Target, a response regulator transcription factor from Flavobacteriia (possibly a single domain of it): MSTLRTIIVEDDPLAQRNIEHLCSKDDRIELIGSFGNSEDAVDFMTSNDVDLIFLDVELPGESGLDLLENSPALPQVIFATANKEYAFDAFQFEATDFLKKPINTGKFEASVTKAMKRASETKVMREKPNYIFVKSDGRLVKIMIADILFIENVGDYVKVVTNSGNFITYNTMRAVDEKLSTYDFYKVHRSFIVNLSKVVDIEDNSLVIDQKVIPISRSNRQGLMDRLNLL

Starting binder, an 88-residue minibinder: SRILREIKEELKRLFKEVLYAGELTPEDQKRIVELLREFTKYVDEDNDYTMDAFFDLLMIFQGIRRLFRGGEIDEEERDEIIEEVDDL

This is the structural model for those sequences.
């Protein structure tokens, strides 16, 4: 069962205990810290992975919003506040939810459900690496996805064409197409898979990447057009 | 209050217009923010109903901005936000 590693940032001890109690009753939450100020919470987050913060916007000294600005990797935030003006100010940060203090059990459970859904989506995106390894010339070579211009079929091999050079590997176009299916790539021809972010222009039967003209098969043209962000 | 309901109904109409048009223009954003600022004036912090309505409106607008951030519209996400608007 997946859990959210959660901290609480709340200066009022009674409110802090209320949120702690709600967390203790929810199996989806692993409460790993409670802090009365933003400085201690920031320090904790430099050494610990945090998935979720219950954050009071009204903190003494440094505001809860300053915590968000000073954190290099922001977890999800659920704001807990009693003040409409702070809620409106906090809106500009992308919150998972807003809860009015004192926090209602049903509202708490709903907010954690939102956090779980968002974490599931973020984990999928975070697990998609920005690189692949290609076996070429008897060694594994790390290739950044952003450096790939296109893939070309060459006999029983595929050639990975990049900004920094070409890598030939024993593989099929089908396998490469499948591997790159979650990235912005498209198979435009039986012999070519292109990085759509690198396409310069497109004509009826061809496209250009880095001054190379690449053919577009008739059967793949509509699928290509469906993938484009057209004005 | 009557004024809160009128502002909320105008926001609901505008949210739906944006969601069905498939576009969030800078003018739409300015108008939504303006209506939210007006709504805030009438929120009673001691009235859970008005605070909950305010939070719901903020979260829907945030969802709309997220929906249009990437260019291509996720239809399932749009339909979920439409349901949230209908529940206001």
């Amino acid at each position: 069962m997946s859990t959210l590693r959660t901290i609480i940032v709340e200066d009022d001890p009674l409110a802090q205990r209320n949120i702690e109690h709600l967390c203790s009753k929810d199996d989806r939450i692993e409460l790993i810290g409670s802090f009365g100020n933003s400085e201690d919470a920031v320090d904790f987050m430099t050494s610990n992975d945090v998935d979720l913060i219950f954050l009071d916007v009204e903190l003494p000294g440094e505001s809860g919003l300053d915590l968000l600005e000073n954190s290099p990797a922001l977890p999800q935030v659920i704001f807990a506040t009693a003040n409409k003006e702070y809620a409106f100010d906090a809106f500009q940060f992308e919150a998972t939810d807003f809860l009015k203090k004192p926090i209602n059990t049903g509202k708490f459970e709903a907010s954690v459900t939102k956090a779980m859904k968002r974490a599931s989506e973020t984990k999928v995106m975070r697990e998609k690496p920005n690189y692949i390894f290609v076996k070429s010339d008897g060694r594994l070579v790390k290739i950044m996805i952003a450096d790939i211009l296109f893939i070309e079929n060459v006999g029983d091999y595929v050639k990975v064409v990049t900004n920094s050079g070409n890598f030939i590997t024993y593989n099929t176009m089908r396998a490469v197409d499948e591997k790159l299916s979650t990235y912005d790539f498209y198979k435009v021809h039986r012999s070519f898979i292109v990085n759509l972010s690198k396409v310069v222009d497109i004509e009826d039967n061809s496209l250009v990447i880095d001054q190379k003209v690449i053919p577009i098969s008739r059967s793949n043209r509509q699928g290509l057009m469906d993938r484009l962000n057209l004005l | 209050s009557r004024i809160l309901r009128e502002i909320k109904e105008e926001l609901k109409r505008l949210f739906k217009e944006v969601l069905y048009a498939g576009e969030l223009t800078p003018e739409d954003q300015k108008r939504i923010v303006e209506l939210l600022r007006e709504f805030t004036k009438y929120v009673d912090e001691d009235n859970d109903y008005t605070m909950d309505a305010f939070f719901d409106l903020l979260m829907i607008f945030q969802g709309i901005r997220r929906l249009f951030r990437g260019g291509e519209i996720d239809e399932e996400e749009r339909d979920e936000i439409i349901e949230e608007v209908d529940d206001l």

The site runs from Thr81 to Lys100 of the target and extends to Lys107, Lys117 and Arg118. Its hydrophobic center includes Ala87, Phe88 and Phe91 on a helix and Phe98 and Leu99 on a strand, with Lys84, Glu94, Asp97 and Lys100 around the rim. The binder covers it mainly with helix 3, helped by helix 2 and the loop between them. In what follows, residues numbered 81 or higher are the target's, and the rest are the binder's.

All structures and effects on binding here are computed, and none has been tested experimentally. Each mutant is built on, and compared with, the best design so far, called the working design.

## Mutant 1

Thr40→Met changes a helix 2 residue that rests against the target's Lys84 and hydrogen-bonds to it through the backbone. Due to this mutation, the predicted interaction is reinforced, and the mutant becomes the working design. Met40 keeps both contacts and also reaches Glu85 and Phe88. Its longer, flexible side chain probably covers surface that threonine leaves exposed.

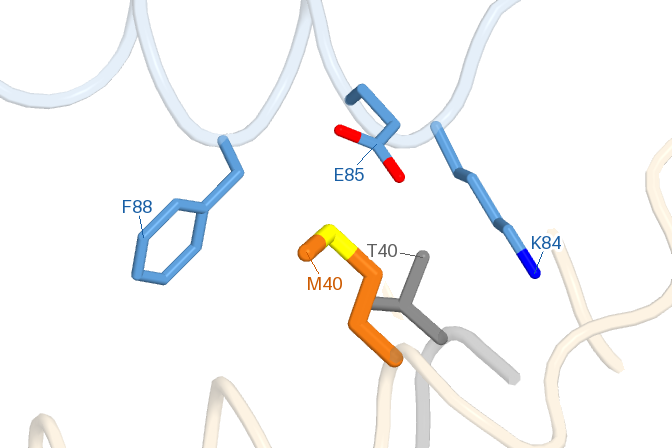
Thr40→Met beside Lys84, Glu85 and Phe88, with the old side chain gray, the new one orange and target residues blue. In every panel, a dashed line is a polar contact in that particular model; the description keeps to bonds found in a majority of the models.

## Mutant 2

Glu45→Ile alters a loop residue that touches Asn83 and Lys84 and hydrogen-bonds to the Lys84 backbone. Arg69→Leu replaces a helix 3 residue salt-bridged to Glu94. The predicted effect is unfavorable for binding, so both are dropped. Ile45 only grazes Ala82 and Lys100, and Leu69 finds no lasting partner. Neither nonpolar side chain can reproduce the polar bond it displaces, and either loss could be responsible.

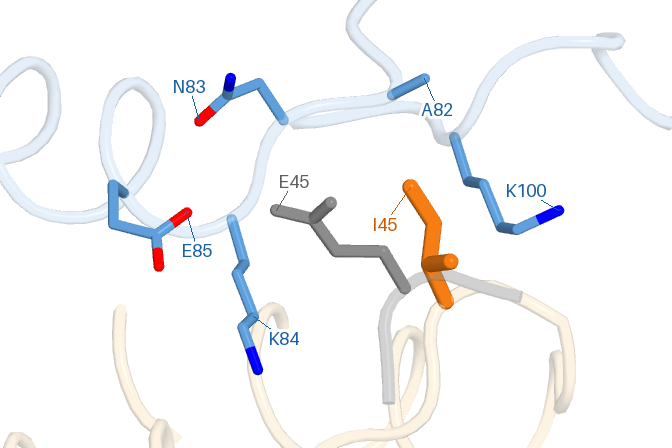
Glu45→Ile with the target's Ala82, Asn83, Lys84 and Lys100.

## Mutant 3

Glu45→Tyr changes the same loop contact with Asn83 and Lys84. On helix 3, Met51→Leu replaces a residue touching Lys84 and Lys100, and Gln62→His one that meets Glu94 and hydrogen-bonds to the Ala95 backbone. Taken together, these mutations appear to disfavor predicted binding strongly, and none is kept. The model cannot place this binder reliably, so there are no new contacts to explain the result.

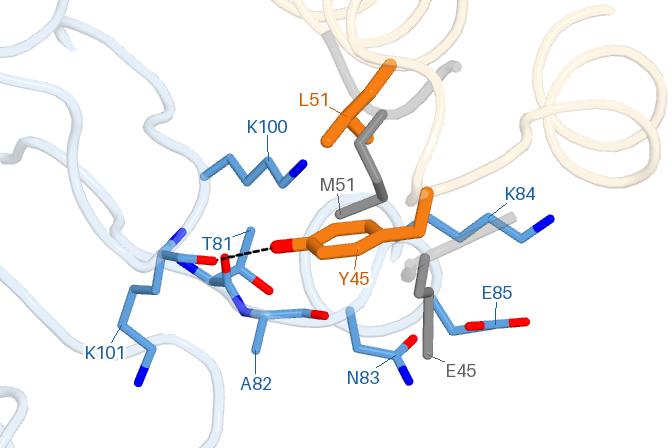
Glu45→Tyr and Met51→Leu near Asn83, Lys84 and Lys100.

## Mutant 4

Arg37→Lys changes a helix 2 residue lying against Phe88. It comes with Met40→Ile, at the contact with Lys84, Glu85 and Phe88, and Glu45→Pro, beside Asn83 and Lys84. Due to this set, the modeled interaction is undermined, and the working design stands. Lys37 and Ile40 keep their predecessors' partners, but Pro45 only skims the target. Its missing hydrogen bond is a plausible cause, although Leu58 also loses Ala87 while Arg65 gains Phe91.

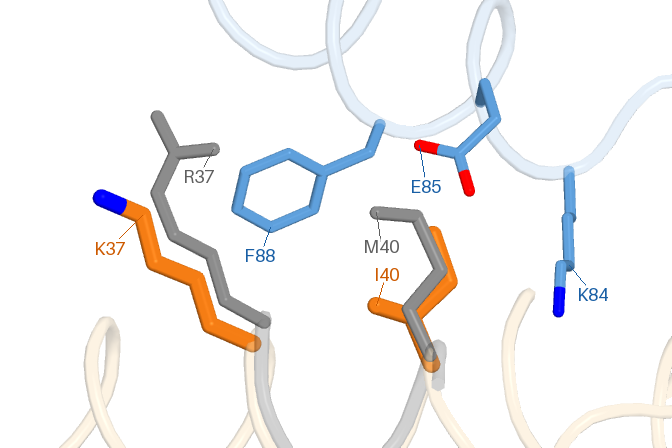
Met40→Ile and Arg37→Lys with Lys84, Glu85 and Phe88.

## Mutant 5

Phe54→Ile and Phe55→Pro replace neighboring rings on helix 3. Phe54 lies against Lys84 and Phe88, and Phe55 against Ala87, Phe98, Leu99 and Lys100. The expected effect is very unfavorable for binding, and the pair is discarded. No trustworthy arrangement of the complex emerges. Smaller side chains may leave the hydrophobic center unfilled, and proline, which lacks a backbone NH, may also distort the helix.

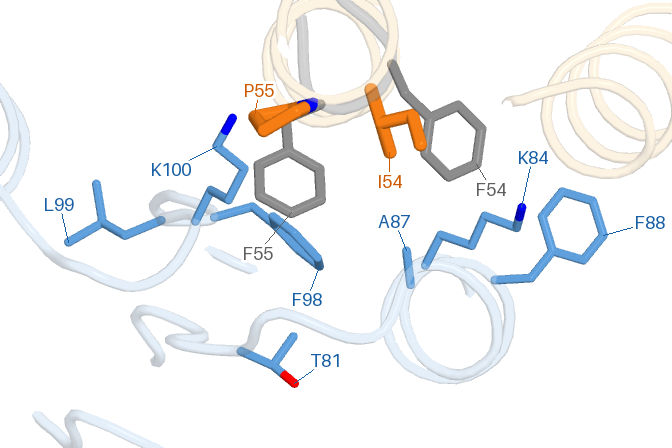
Phe55→Pro and Phe54→Ile with Lys84, Ala87, Phe88 and Phe98 to Lys100.

## Mutant 6

Val33→Ile enlarges a helix 2 residue that just brushes Phe88, and Asp52→Tyr replaces a helix 3 residue salt-bridged to Lys107. As a pair, they appear to favor predicted binding strongly, and both enter the working design. Ile33 still only brushes Phe88. Tyr52 lies against Leu99, Lys100 and Lys107 and hydrogen-bonds to the Lys100 backbone. Tyrosine is the likelier contributor, since its ring can cover the nonpolar stems of lysines while its hydroxyl bonds, but neither mutation is tried alone.

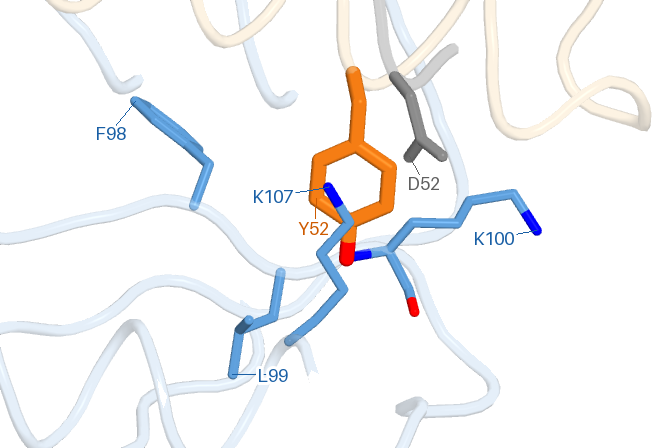
Asp52→Tyr with Phe98, Leu99, Lys100 and Lys107.

## Mutant 7

Glu45→Arg reverses the charge beside Asn83 and Lys84. Met59→Glu changes a helix 3 residue touching Asp97 and Phe98, and Arg69→Lys shortens the salt-bridge partner of Glu94. Due to these mutations, the predicted interaction is badly undermined, and all are rejected. Glu59 gains a salt bridge to Lys114 and a hydrogen bond to the Phe98 backbone, but sits near the like-charged Asp97. Arg45 loses the Lys84 hydrogen bond, and Lys69 has no stable contact. Repulsion and lost bonds probably outweigh the gains.

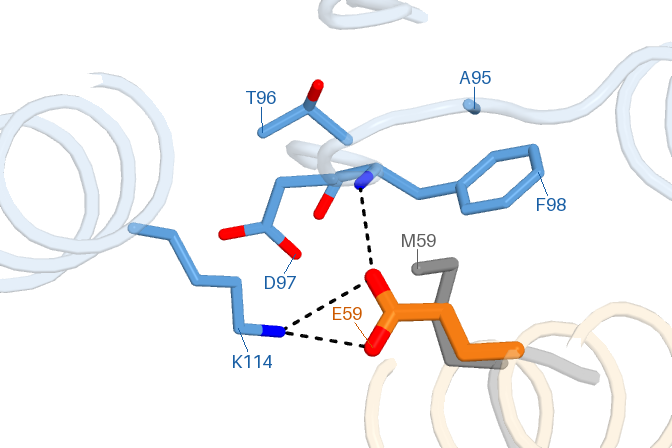
Met59→Glu with Asp97, Phe98 and Lys114.

## Mutant 8

Leu14→Glu changes a helix 1 residue with no regular target contact. On helix 3, Phe61→Met replaces a ring touching Phe91, and Gln62→Ile replaces the residue that meets Glu94 and bonds to the Ala95 backbone. The computed effect is favorable for binding, and all three join the working design.

Glu14 stays clear of the target, and Met61 keeps Phe91. Ile62 gives up the hydrogen bond but touches Phe91 and Phe98 as well as Glu94, while Leu58 gains Phe98. Better hydrophobic coverage of these rings may explain the gain, though the credit cannot be divided.

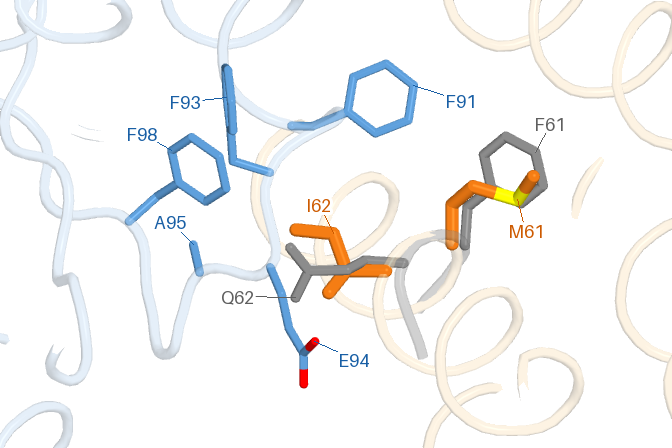
Gln62→Ile and Phe61→Met with Phe91, Glu94, Ala95 and Phe98.

## Mutant 9

Tyr52→Lys replaces the ring against Leu99, Lys100 and Lys107. Phe55→Tyr adds a hydroxyl to the ring among Thr81, Ala87, Phe98, Leu99 and Lys100. Together they appear to disfavor predicted binding sharply, and neither is retained. Tyr55 keeps most of its partners and hydrogen-bonds to the Thr81 backbone, whereas Lys52 holds on to nothing. Losing the Tyr52 contacts and placing a positive charge near target lysines is a likely cause, though the added hydroxyl may cost something too.

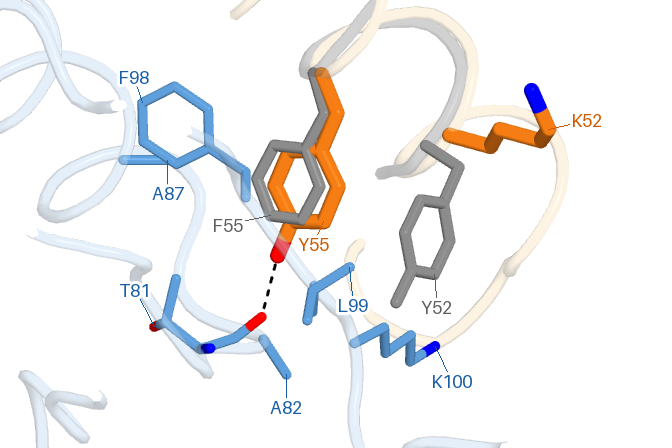
Phe55→Tyr and Tyr52→Lys with Thr81, Ala87 and Phe98 to Lys100, the old binder laid onto the new pose.

## Mutant 10

Arg37→Glu reverses the charge next to Phe88, and Phe55→Asn puts a small amide in the pocket formed by Thr81, Ala87 and Phe98 to Lys100. Due to the pair, the modeled interaction is greatly weakened, so the working design is unchanged. Glu37 still touches Phe88, but Asn55 reaches only Phe98, and Leu58 loses that ring. Asparagine seems too short and polar to fill the pocket.

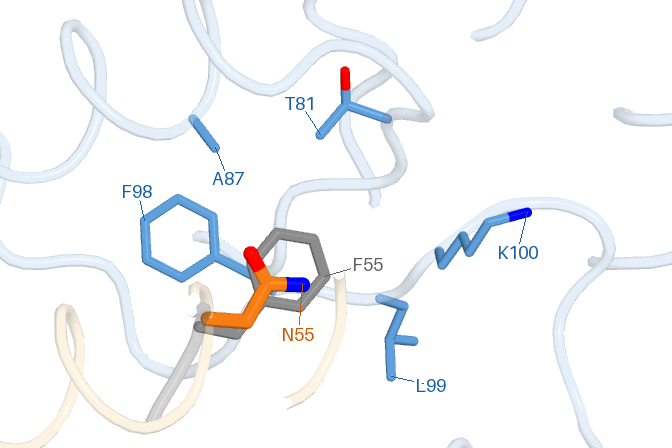
Phe55→Asn with Thr81, Ala87, Phe98, Leu99 and Lys100.

## Mutant 11

Phe55→His places a smaller, polar ring in the same pocket. Leu58→Trp enlarges a helix 3 residue surrounded by Ala87, Phe88, Phe91 and Phe98. The predicted effect is highly unfavorable for binding, and both are set aside. Trp58 keeps those neighbors, but His55 touches only Phe98 and hydrogen-bonds to Asp97. Some contacts form elsewhere, while the salt bridge from Asp48 to Lys100 disappears. An underfilled pocket beside a bulky tryptophan may shift the binder's seating.

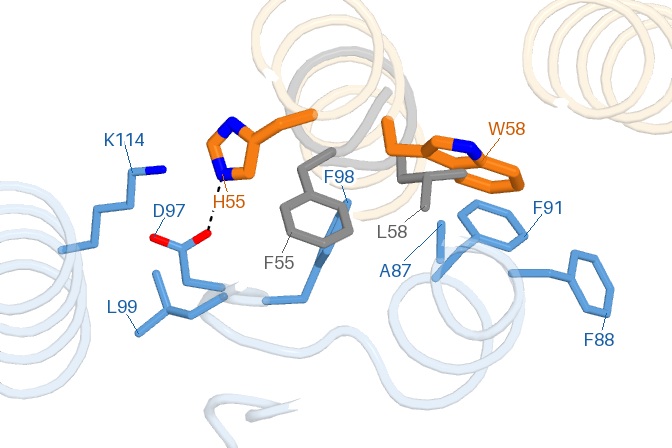
Leu58→Trp and Phe55→His with Ala87, Phe88, Phe91, Asp97 and Phe98.

## Mutant 12

Met51→Leu changes the residue now touching Ala82, Lys84 and Lys100. Arg65→Lys alters a helix 3 contact with Phe91, and Glu80→Gln neutralizes a helix 4 residue that grazes Lys117. As a group, they appear to disfavor predicted binding and are not carried forward. Leu51 keeps the same partners, but Lys65 only skims Phe91, Gln80 loses touch with the target, and Phe55 loses Thr81. Several small losses may add up here.

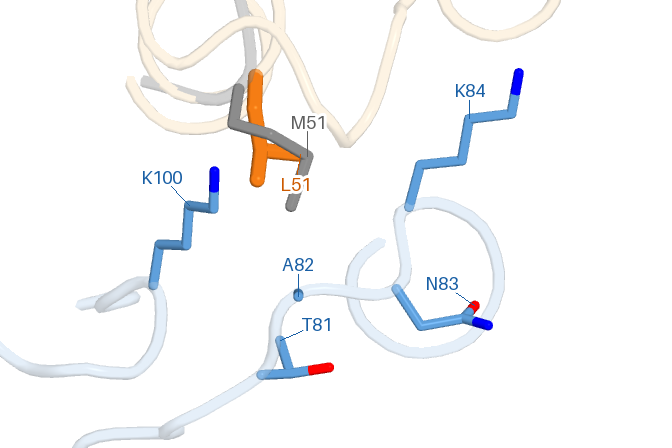
Met51→Leu with Ala82, Lys84 and Lys100.

## Mutant 13

Phe55→Met puts a flexible chain between Thr81, Ala87 and the Phe98 strand, and Arg65→Tyr changes the contact with Phe91. Due to these mutations, the expected interaction is undermined, and they are dropped. Tyr65 keeps Phe91. Met55 holds Phe98, Leu99 and Lys100 but misses Thr81 and Ala87, which suggests that the pocket needs the breadth of a ring as well as hydrophobicity.

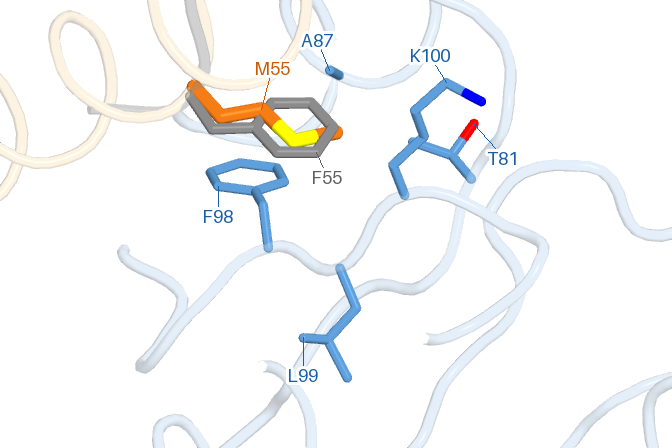
Phe55→Met with Thr81, Ala87, Phe98, Leu99 and Lys100.

## Mutant 14

Leu58→Met changes only the residue amid Ala87, Phe88, Phe91 and Phe98. The predicted effect is about neutral for binding, and the working design keeps leucine. Met58 touches the same residues, although Phe55 loses Ala87. A nonpolar side chain of similar volume apparently does much the same job.

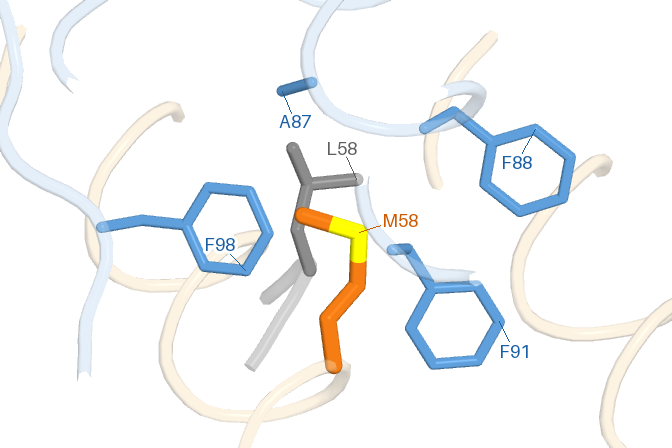
Leu58→Met with Ala87, Phe88, Phe91 and Phe98.

## Mutant 15

Glu45→Gln removes the charge beside Asn83 and Lys84. Phe55→Tyr and Leu58→Phe enlarge the central residues that share Ala87 and Phe98. Taken together, they appear to disfavor predicted binding heavily, and none is adopted. Gln45 keeps the Lys84 hydrogen bond and Phe58 keeps leucine's partners, but Tyr55 misses Thr81 and Ala87, and Arg66 loses its salt bridge to Glu94. Crowding at the center may displace helix 3, despite added helix 2 contact with Phe88.

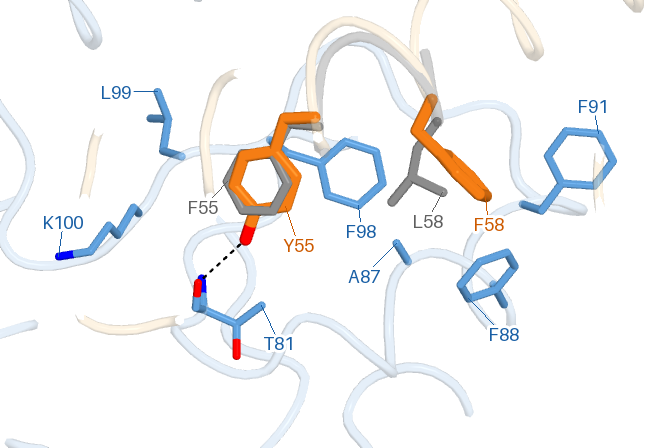
Phe55→Tyr and Leu58→Phe with Thr81, Ala87, Phe88, Phe91 and Phe98.

## Mutant 16

Arg37→Leu changes the contact with Phe88, Tyr52→Ala removes the ring against Leu99, Lys100 and Lys107, and Glu80→Asp shortens the acid near Lys117. Due to this combination, the predicted interaction is severely undermined, and it is not kept. Leu37 still touches Phe88 and Asp80 forms a salt bridge to Lys117, but Ala52 makes no lasting contact and Arg66 loses Glu94. The missing tyrosine is the likeliest cause, consistent with mutants 6 and 9.

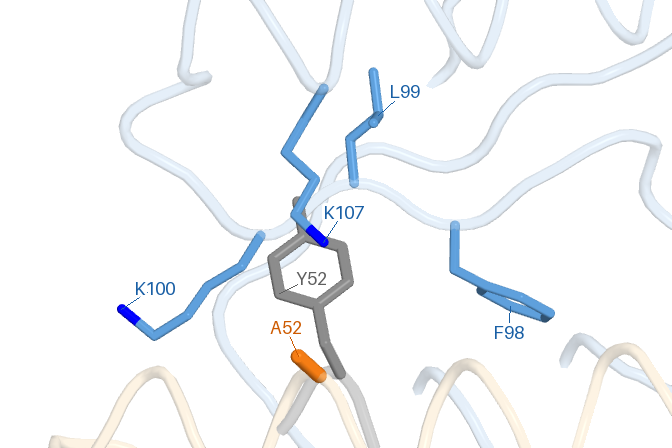
Tyr52→Ala with Phe98, Leu99, Lys100 and Lys107.

## The final design

The best design overall is mutant 8, which carries Leu14→Glu, Val33→Ile, Thr40→Met, Asp52→Tyr, Phe61→Met and Gln62→Ile. Its interface is modeled with confidence, and it is predicted to bind far better than the starting binder.

Final sequence: SRILREIKEELKREFKEVLYAGELTPEDQKRIIELLREFMKYVDEDNDYTMYAFFDLLMIMIGIRRLFRGGEIDEEERDEIIEEVDDL

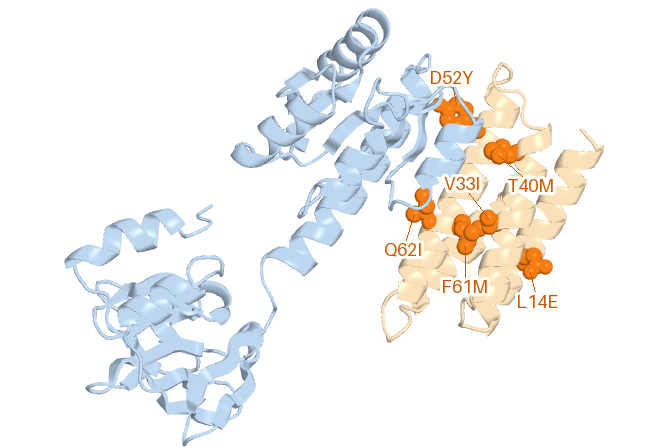
The final complex, with the target pale blue, the binder pale orange and side chains that differ from the start as orange spheres.

## What this target wants

The predictions favor a closely fitted hydrophobic face on helix 3. Phe55 spans the pocket from Thr81 and Ala87 to the Phe98 strand, and every mutant replacing it fares worse, although each carries other mutations too. Position 58 suits leucine or methionine, and the best design has isoleucine at 62 against Phe91 and Phe98.

At the rim, the predictions favor long or aromatic side chains that cover the target's lysines. Methionine at 40 reaches from Lys84 to Phe88 and is the only gain traced to a single mutation. Tyrosine at 52 combines packing with a hydrogen bond to the Lys100 backbone. Glu45, bonded to the Lys84 backbone, and Arg66 and Arg69, paired with Glu94, seem worth preserving.

On the evidence of combined mutations, the predictions argue against proline or polar groups at 55, large rings at 58, lysine or alanine at 52, and an acid at 59 beside the target's Asp97.